The target was the leucine rich repeat variant protein from Serratia.

Target sequence: MINSAKEFITLRESDNPDDYHRAIHEDIHADVWDDVIDNHPDMKVWIIANKNVPLRILKKLVNDQNKDVRFSIAMKRKLDFDLFDKLASDEDYSVRLCIARNKKVPTEILKKLSNDHEETIREVANQKLGN

Starting nanobody binder (numbered sequentially, as is the target): QVKLEESGGGLVQAGGSLRLSCAASERDLFRGSTAWFRQAPGAEREFVAVINWILGTTYYADSVKGRFTISRDNAKVTVYLQMNNLKREDTAVYFCAVPDNDDFEPKEEDVHYWGQGTQVTVSS

Co-folded model of the target and the binder:
């Protein structure tokens, strides 16, 4: 269990691959998520990469100004429909493409993406729909 | 059409080196994770290495750790696999791959785009 933002950051900044593994796979104490987000904004993509990241944290970050943060959210398979819908309308091409590629993307979101203004996104969506 | 194109394969003596390259036809394709897989004759395709652009991380299969280095160019359009101290066991077709998740060791089933592959042959 990771019990502080300092512990999390130490693991991420370590030269030891086992420490990176801990940062991605270990449970994080409930108040650490918010501490990292509020006080260590450069670590947002790393906290999102943790396999135990709560849905509430993803929703808190979905409007982040940094497209890398939004892209990291789009890679998660635990998204709910509202997160899929919001990210499928993202201004950034790579975020929308990531949603189209996501294995858990709902059919309704694929239908939306089949009308995307970018040809590559339409192609991925149509292929998954069987069109 | 999105395409991944590998290059740099060939015949090399054991102990030698090769550098593989993977170029994408679509911008931002390498924004997340990019991986290398390989398939020896008669074997299943296996994970070799992965780089995650956003996380700034690399991960290697145990069989190549310390000998292979995955990297990318500064223009962010090409991913490389530097293969040093090659062994006969490294003989395989090497594939560039773009997975659809951020897993530390991507599985073959999670790969969205595959390259055509490039042959690496290590002679005794």
């Amino acid at each position: 269990m990771i019990n502080s933002a300092k512990e999390f950051i130490t693991l991420r900044e370590s030269d030891n691959p086992d420490d990176y593994h801990r940062a991605i796979h270990e449970d994080i104490h409930a108040d650490v998520w918010d501490d990292v987000i509020d006080n260590h904004p450069d670590m947002k993509v790393w906290i999102i990469a943790n396999k135990n990241v709560p849905l509430r944290i993803l929703k808190k970050l979905v409007n982040d100004q940094n497209k890398d943060v939004r892209f990291s959210i789009a890679m998660k398979r635990k998204l709910d429909f509202d997160l899929f819908d919001k990210l499928a309308s993202d201004e950034d091409y790579s975020v929308r493409l990531c949603i189209a590629r996501n294995k858990k993307v709902p059919t309704e979101i694929l239908k939306k993406l089949s009308n995307d203004h970018e040809e590559t996104i339409r192609e991925v969506a149509n292929q998954k729909l069987g069109n | 059409q999105v395409k991944l194109e590998e290059s740099g394969g060939g015949l090399v003596q054991a102990g030698g080196s090769l550098r593989l390259s993977c170029a994408a036809s679509e911008r931002d394709l390498f924004r997340g994770s990019t991986a290398w897989f390989r398939q020896a004759p008669g074997a299943e395709r296996e994970f070799v290495a992965v780089i995650n652009w956003i996380l700034g991380t690399t991960y290697y299969a145990d069989s190549v750790k310390g000998r292979f280095t995955i990297s990318r160019d500064n223009a962010k359009v090409t991913v490389y696999l530097q293969m040093n101290n090659l062994k006969r066991e490294d003989t395989a077709v090497y594939f560039c791959a773009v997975p659809d998740n951020d897993d530390f060791e991507p599985k073959e089933e999670d790969v969205h785009y595959w390259g055509q592959g490039t042959q690496v042959t290590v002679s005794s």

All structures and binding outcomes here are computed predictions, not measurements.

D28T and D102Y, placed in the starting binder, shifted predicted binding very unfavorably. In CDR3, Tyr102 traded salt bridges to target Lys51 and Lys76 for contacts with Ala49, Ser72 and Met75. In CDR1, Thr28 kept target Ser94 and added Tyr93, but binder Glu26 lost target Thr120. Neither change could be blamed alone.

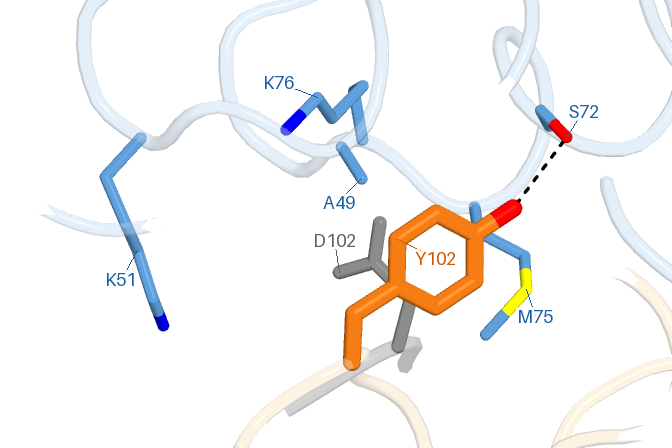
D102Y near target Lys51, Ser72 and Lys76, with the old side chain gray, the new one orange and target residues blue. Only one of the repeated predictions is pictured each time, with dashes for its possible hydrogen bonds; the text follows the consensus of the predictions, so the two can differ.

With T57I and F104L installed, the nanobody was predicted to be a superior binder. Ile57 in CDR2 retained target Trp46 and added Tyr20, while Leu104 in CDR3 stayed against Ile24 and exchanged Tyr20 for His21. The two aliphatic side chains may have fitted this largely nonpolar surface better. This variant became the parent sequence.

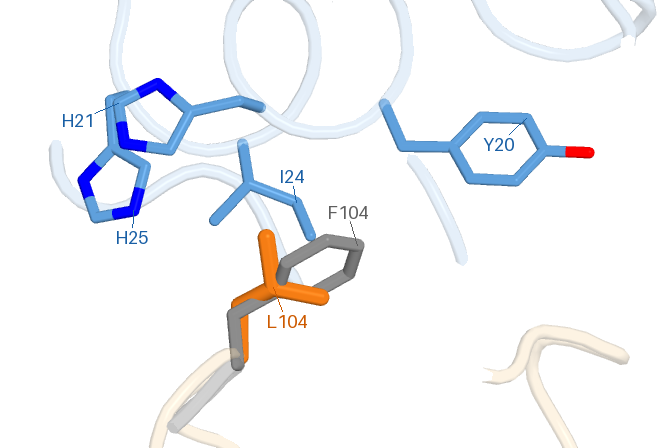
F104L beside target Tyr20, His21, Ile24 and His25.

Relative to the parent sequence, R27H, R31L and L104I greatly weakened the modelled association. In CDR1, His27 lost arginine's contact with target Tyr93 and salt bridge to Glu118. Leu31 gave up the salt bridge to target Asp68 and only grazed Phe71. Ile104 kept leucine's contacts, so the CDR1 losses were the likelier cause.

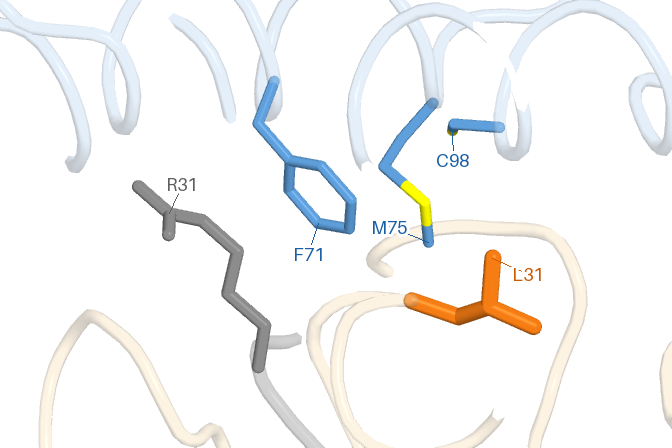
R31L near target Phe71, Met75 and Cys98, with the old binder superimposed on the new pose.

D28M and L104R likely made the nanobody a much looser binder. Asp28 had rested against target Ser94, and Leu104 against His21 and Ile24. The variant could not be placed reliably, so its contacts offered no explanation.

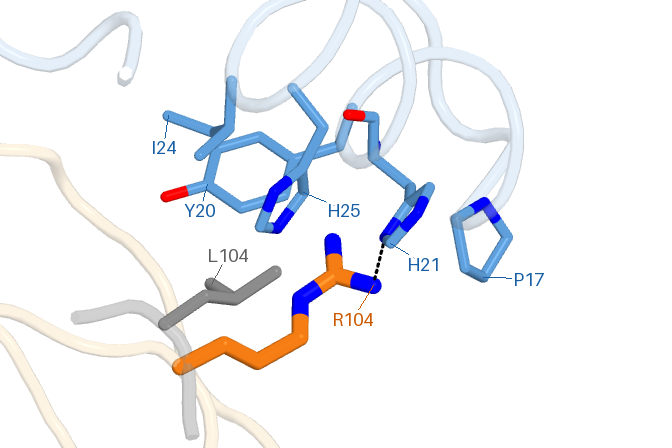
L104R with target Tyr20, His21 and Ile24.

Under I54P and L55T, the predicted interface became much weaker. In CDR2, Pro54 kept target Val45 but lost Asp68 and Phe71, while Thr55 lost Ala49 and a backbone hydrogen bond to Arg12. The shorter side chains probably covered the hydrophobic patch less completely.

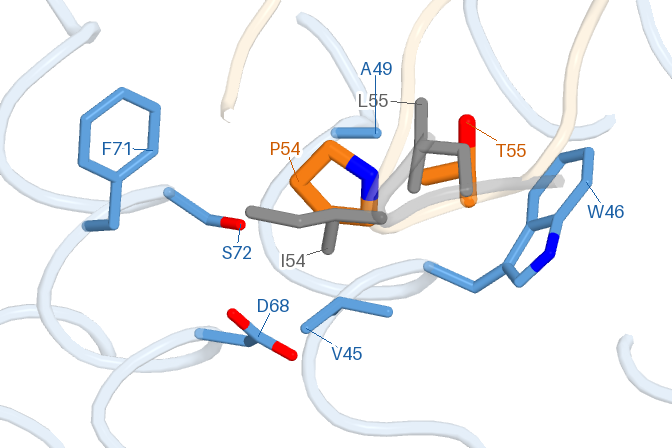
I54P and L55T facing target Val45, Trp46, Ala49 and Phe71.

D100W and D103W, compared with the parent sequence, were predicted to reduce affinity. Trp100 replaced a salt bridge to target Arg77 with packing against Met75, Arg77, Asn102 and Lys103. Trp103 still touched target Lys51 but could not pair with its charge. The added surface apparently did not repay the lost ion pairs.

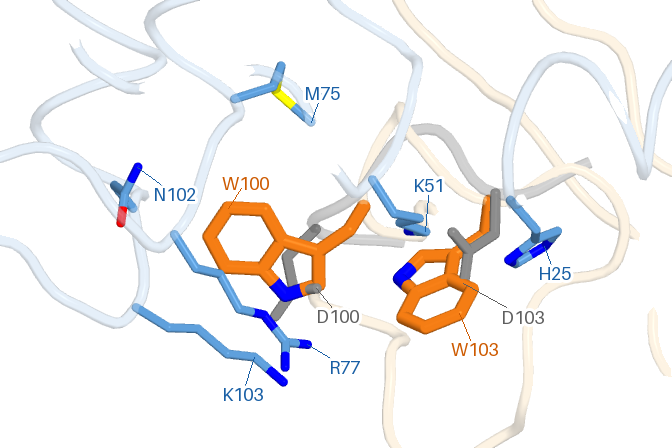
D100W and D103W near target Lys51, Arg77 and Lys103, with the old binder superimposed on the new pose.

R27F, D102Q and H112E together left predicted binding about where it was. Phe27 lost the salt bridge to target Glu118 but lay against Tyr93, Leu97 and Thr120. Gln102 lost the bridges to target Lys51 and Lys76, while Glu112 in CDR3 gained one to Arg101. Gains may have offset losses, and the charge at binder position 102 appeared dispensable in this combination.

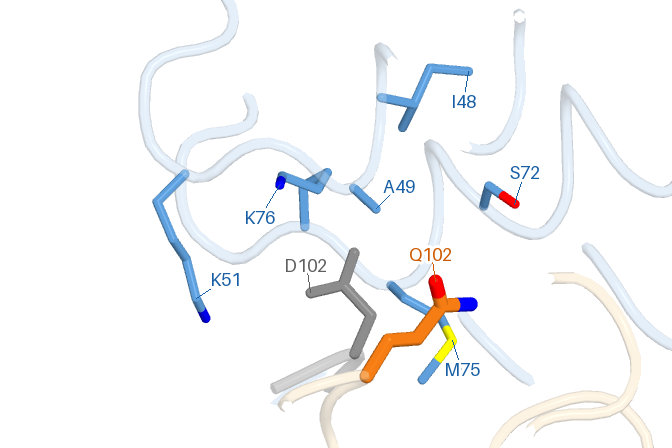
D102Q near target Lys51, Met75 and Lys76.

With E109D and H112D installed, the nanobody was predicted to be a roughly equivalent binder. Asp109 preserved a backbone hydrogen bond to target Lys103. Asp112 formed salt bridges to target Arg101 and Lys103, where histidine had only rested against Arg101. Binder Asp102 lost its bridge to target Lys76, possibly cancelling the gain. The parent sequence was retained.

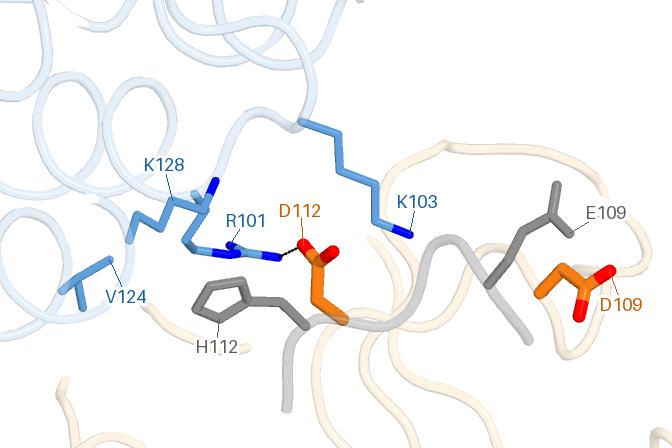
E109D and H112D beside target Arg101 and Lys103.

Relative to the parent sequence, R31S and D110E sharply weakened the computed association. Ser31 touched target Phe71 but lost the Asp68 salt bridge. In CDR3, Glu110 kept its charge yet lost aspartate's bridges to target Arg77 and Lys103, suggesting that side-chain length mattered. As with R31L, the loss of Arg31 was not tested alone.

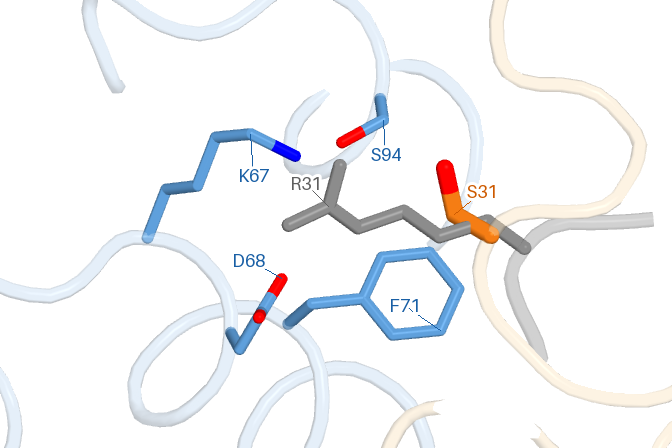
R31S near target Lys67, Asp68, Phe71 and Ser94.

L55F and Y59R likely made the nanobody a far looser binder. Phe55 still met target Val45, Trp46 and Ala49, but lost the backbone hydrogen bonds to Arg12 and Trp46. Arg59, also in CDR2, lost tyrosine's contact with target Pro17. Together with L55T, this hinted that the pocket suited leucine's size and shape.

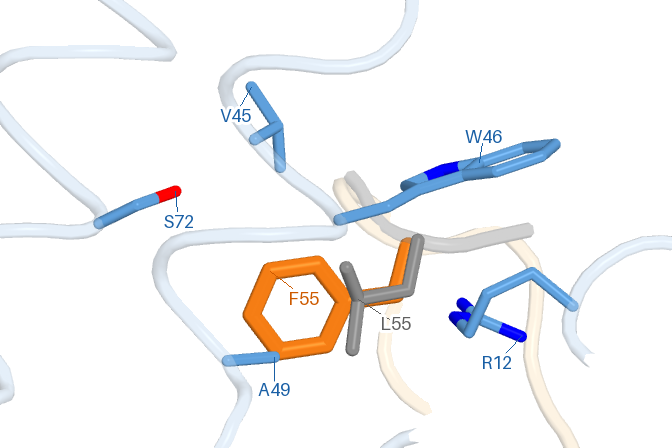
L55F against target Val45, Trp46 and Ala49.

Under D100W and H112D, the modelled interface became stronger. Trp100 gave up the target Arg77 salt bridge to lie against Arg77, Arg101, Asn102 and Lys103, whose long basic side chains offer surface for an indole ring. Asp112 paired with target Arg101, which also gained a hydrogen bond to the backbone of binder Pro99. Neither change had helped with its earlier partner, so they may have cooperated here, or D103W may have masked a benefit of Trp100. This variant became the parent sequence.

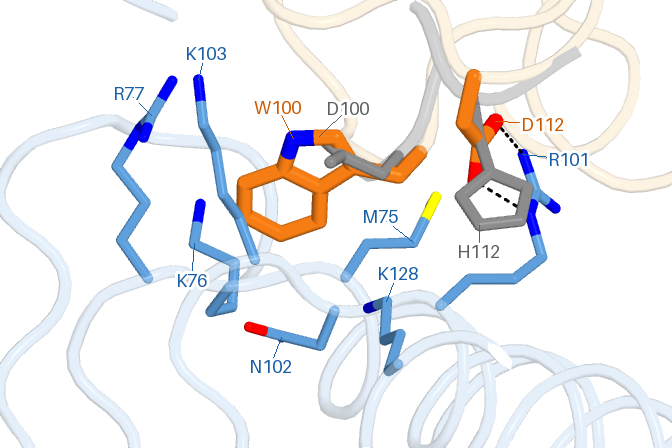
D100W and H112D around target Arg77, Arg101, Asn102 and Lys103.

N101G, D102G and D112R, compared with the parent sequence, were predicted to reduce affinity greatly. Asn101 had made only faint contacts, but Gly102 lost the salt bridges to target Lys51 and Lys76, and Arg112 lost the one to Arg101. The binder also shifted on the target. Charge repulsion and a more flexible CDR3 may both have contributed.

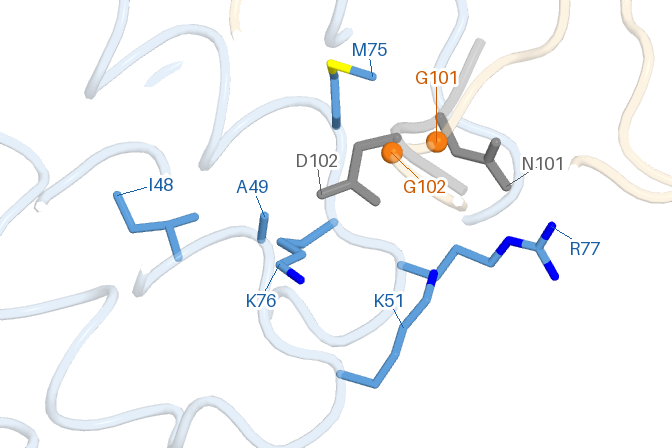
N101G and D102G near target Lys51, Met75, Lys76 and Arg77.

D103R and Y113G shifted predicted binding very unfavorably. Arg103 put a positive charge where aspartate had paired with target Lys51, and Gly113, at the end of CDR3, removed the ring that had lain against target Arg101. Binder Pro99, Glu109 and Asp110 also lost polar contacts, suggesting a wider disturbance of the loop.

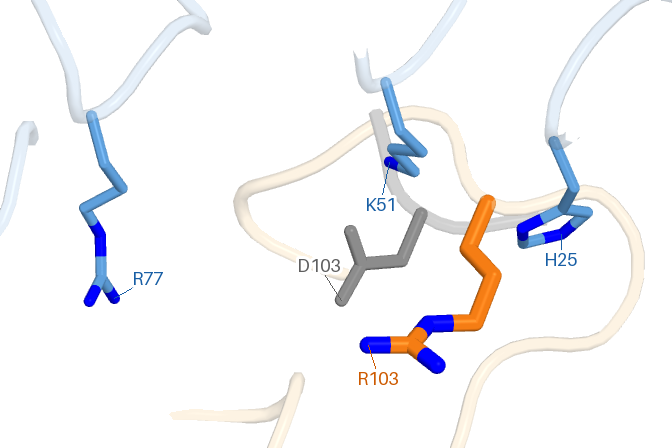
D103R near target His25, Lys51 and Arg77.

With V98I and E109Q installed, the nanobody was predicted to be an inferior binder. Ile98 lost valine's marginal contact with target Arg101, and Gln109 lost the backbone hydrogen bond to Lys103. Binder Trp100 also left target Arg101 and Asn102. Since aspartate had preserved the bond at position 109, an acid may have helped hold the loop near this basic surface.

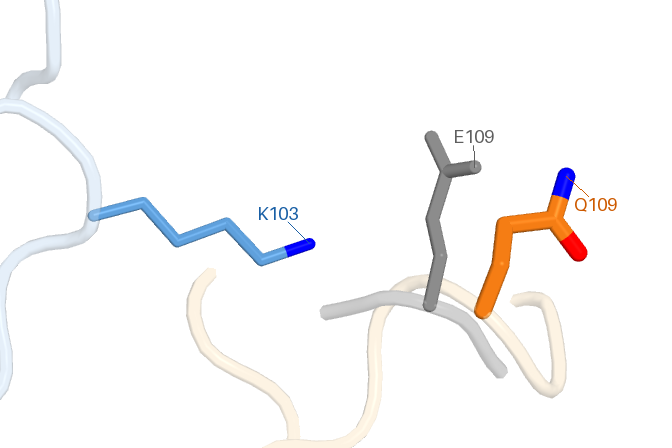
E109Q beside target Lys103.

Relative to the parent sequence, S33L, P106V and K107R strengthened the predicted association. None of the original residues had touched the target consistently. Leu33 in CDR1 brushed target Met75, Val106 in CDR3 remained out of contact, and Arg107 approached the like charge of target Arg77. These contacts did not explain the gain, which may have come from loop shape. This variant became the parent sequence.

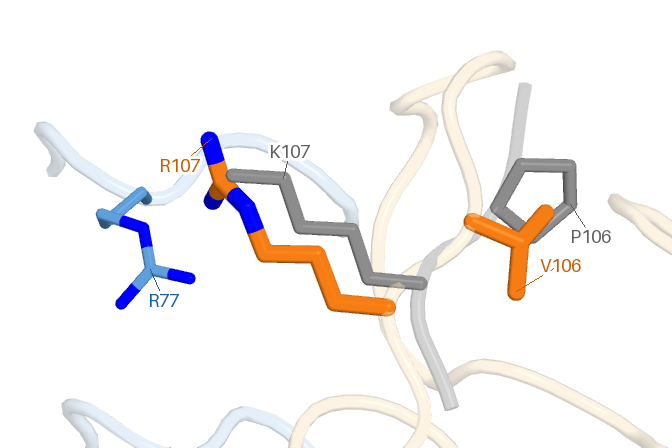
P106V and K107R near target Arg77.

D103Y and Y113F likely made the nanobody a looser binder. Tyr103 exchanged the salt bridge to target Lys51 for contact with Ile24, and binder Asp110 lost its bridge to target Arg77. Phe113 met target Arg101 as tyrosine had. Position 103 was the likelier cause, consistent with the earlier tryptophan and arginine variants.

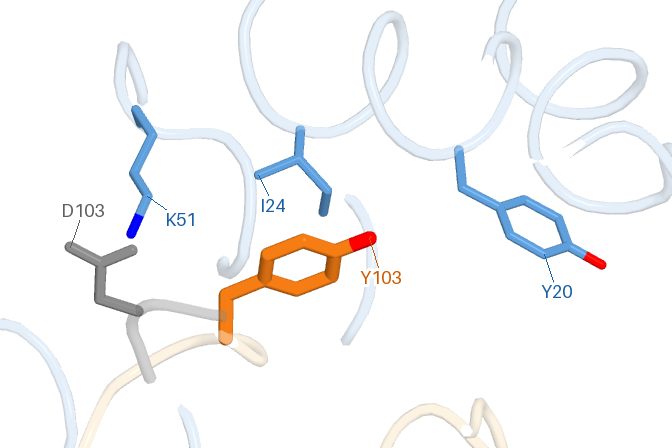
D103Y near target Tyr20, Ile24 and Lys51.

Under R27Q and Y113F, the predicted interface became neither appreciably stronger nor weaker. Gln27 lost target Tyr93 and Glu118, while Phe113 again stayed against Arg101. Arg27 and the hydroxyl of Tyr113 therefore seemed dispensable, further implicating D103Y in the preceding result. The parent sequence was retained.

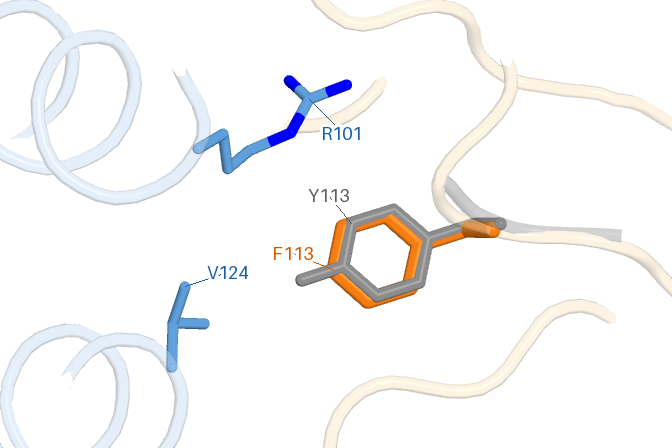
Y113F beside target Arg101 and Val124.

The best design carried S33L, T57I, D100W, F104L, P106V, K107R and H112D. Its interface was modelled with confidence, and it was predicted to bind far better than the starting nanobody.

Final sequence: QVKLEESGGGLVQAGGSLRLSCAASERDLFRGLTAWFRQAPGAEREFVAVINWILGITYYADSVKGRFTISRDNAKVTVYLQMNNLKREDTAVYFCAVPWNDDLEVREEDVDYWGQGTQVTVSS

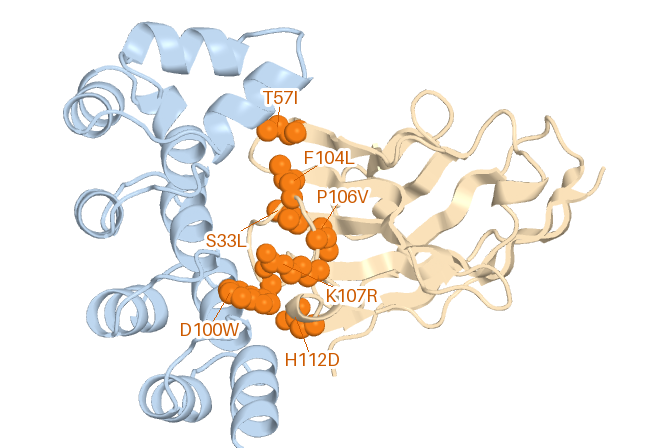
The final complex, with the target pale blue, the binder pale orange and side chains that differ from the start as orange spheres.

The predictions favored a binder that met the target's basic surface with well-placed acids: Asp103 for target Lys51, Asp110 for Arg77 and Asp112 for Arg101, with an acid at binder position 109 near target Lys103. Binder Asp102 paired with target Lys76, although glutamine was tolerated in one combination. The same surface accommodated binder Trp100, favored alongside Asp112, and an aromatic ring at position 113.

The nonpolar surface around target Val45, Trp46 and Phe71 favored aliphatic side chains, namely binder Ile54, Leu55 and Ile57, and Leu104 accompanied the gain nearby. In CDR1, the predictions favored keeping Arg31, which reached target Asp68, Asp92 and Phe71, and Asp28 beside target Ser94, whereas position 27 was more permissive.

They disfavored variants with arginine at binder positions 103, 104 or 112, aromatic residues at 102 or 103, glycines at 101, 102 or 113, or replacements of Arg31 or Leu55. Because every variant combined changes, these single-position preferences remained inferences.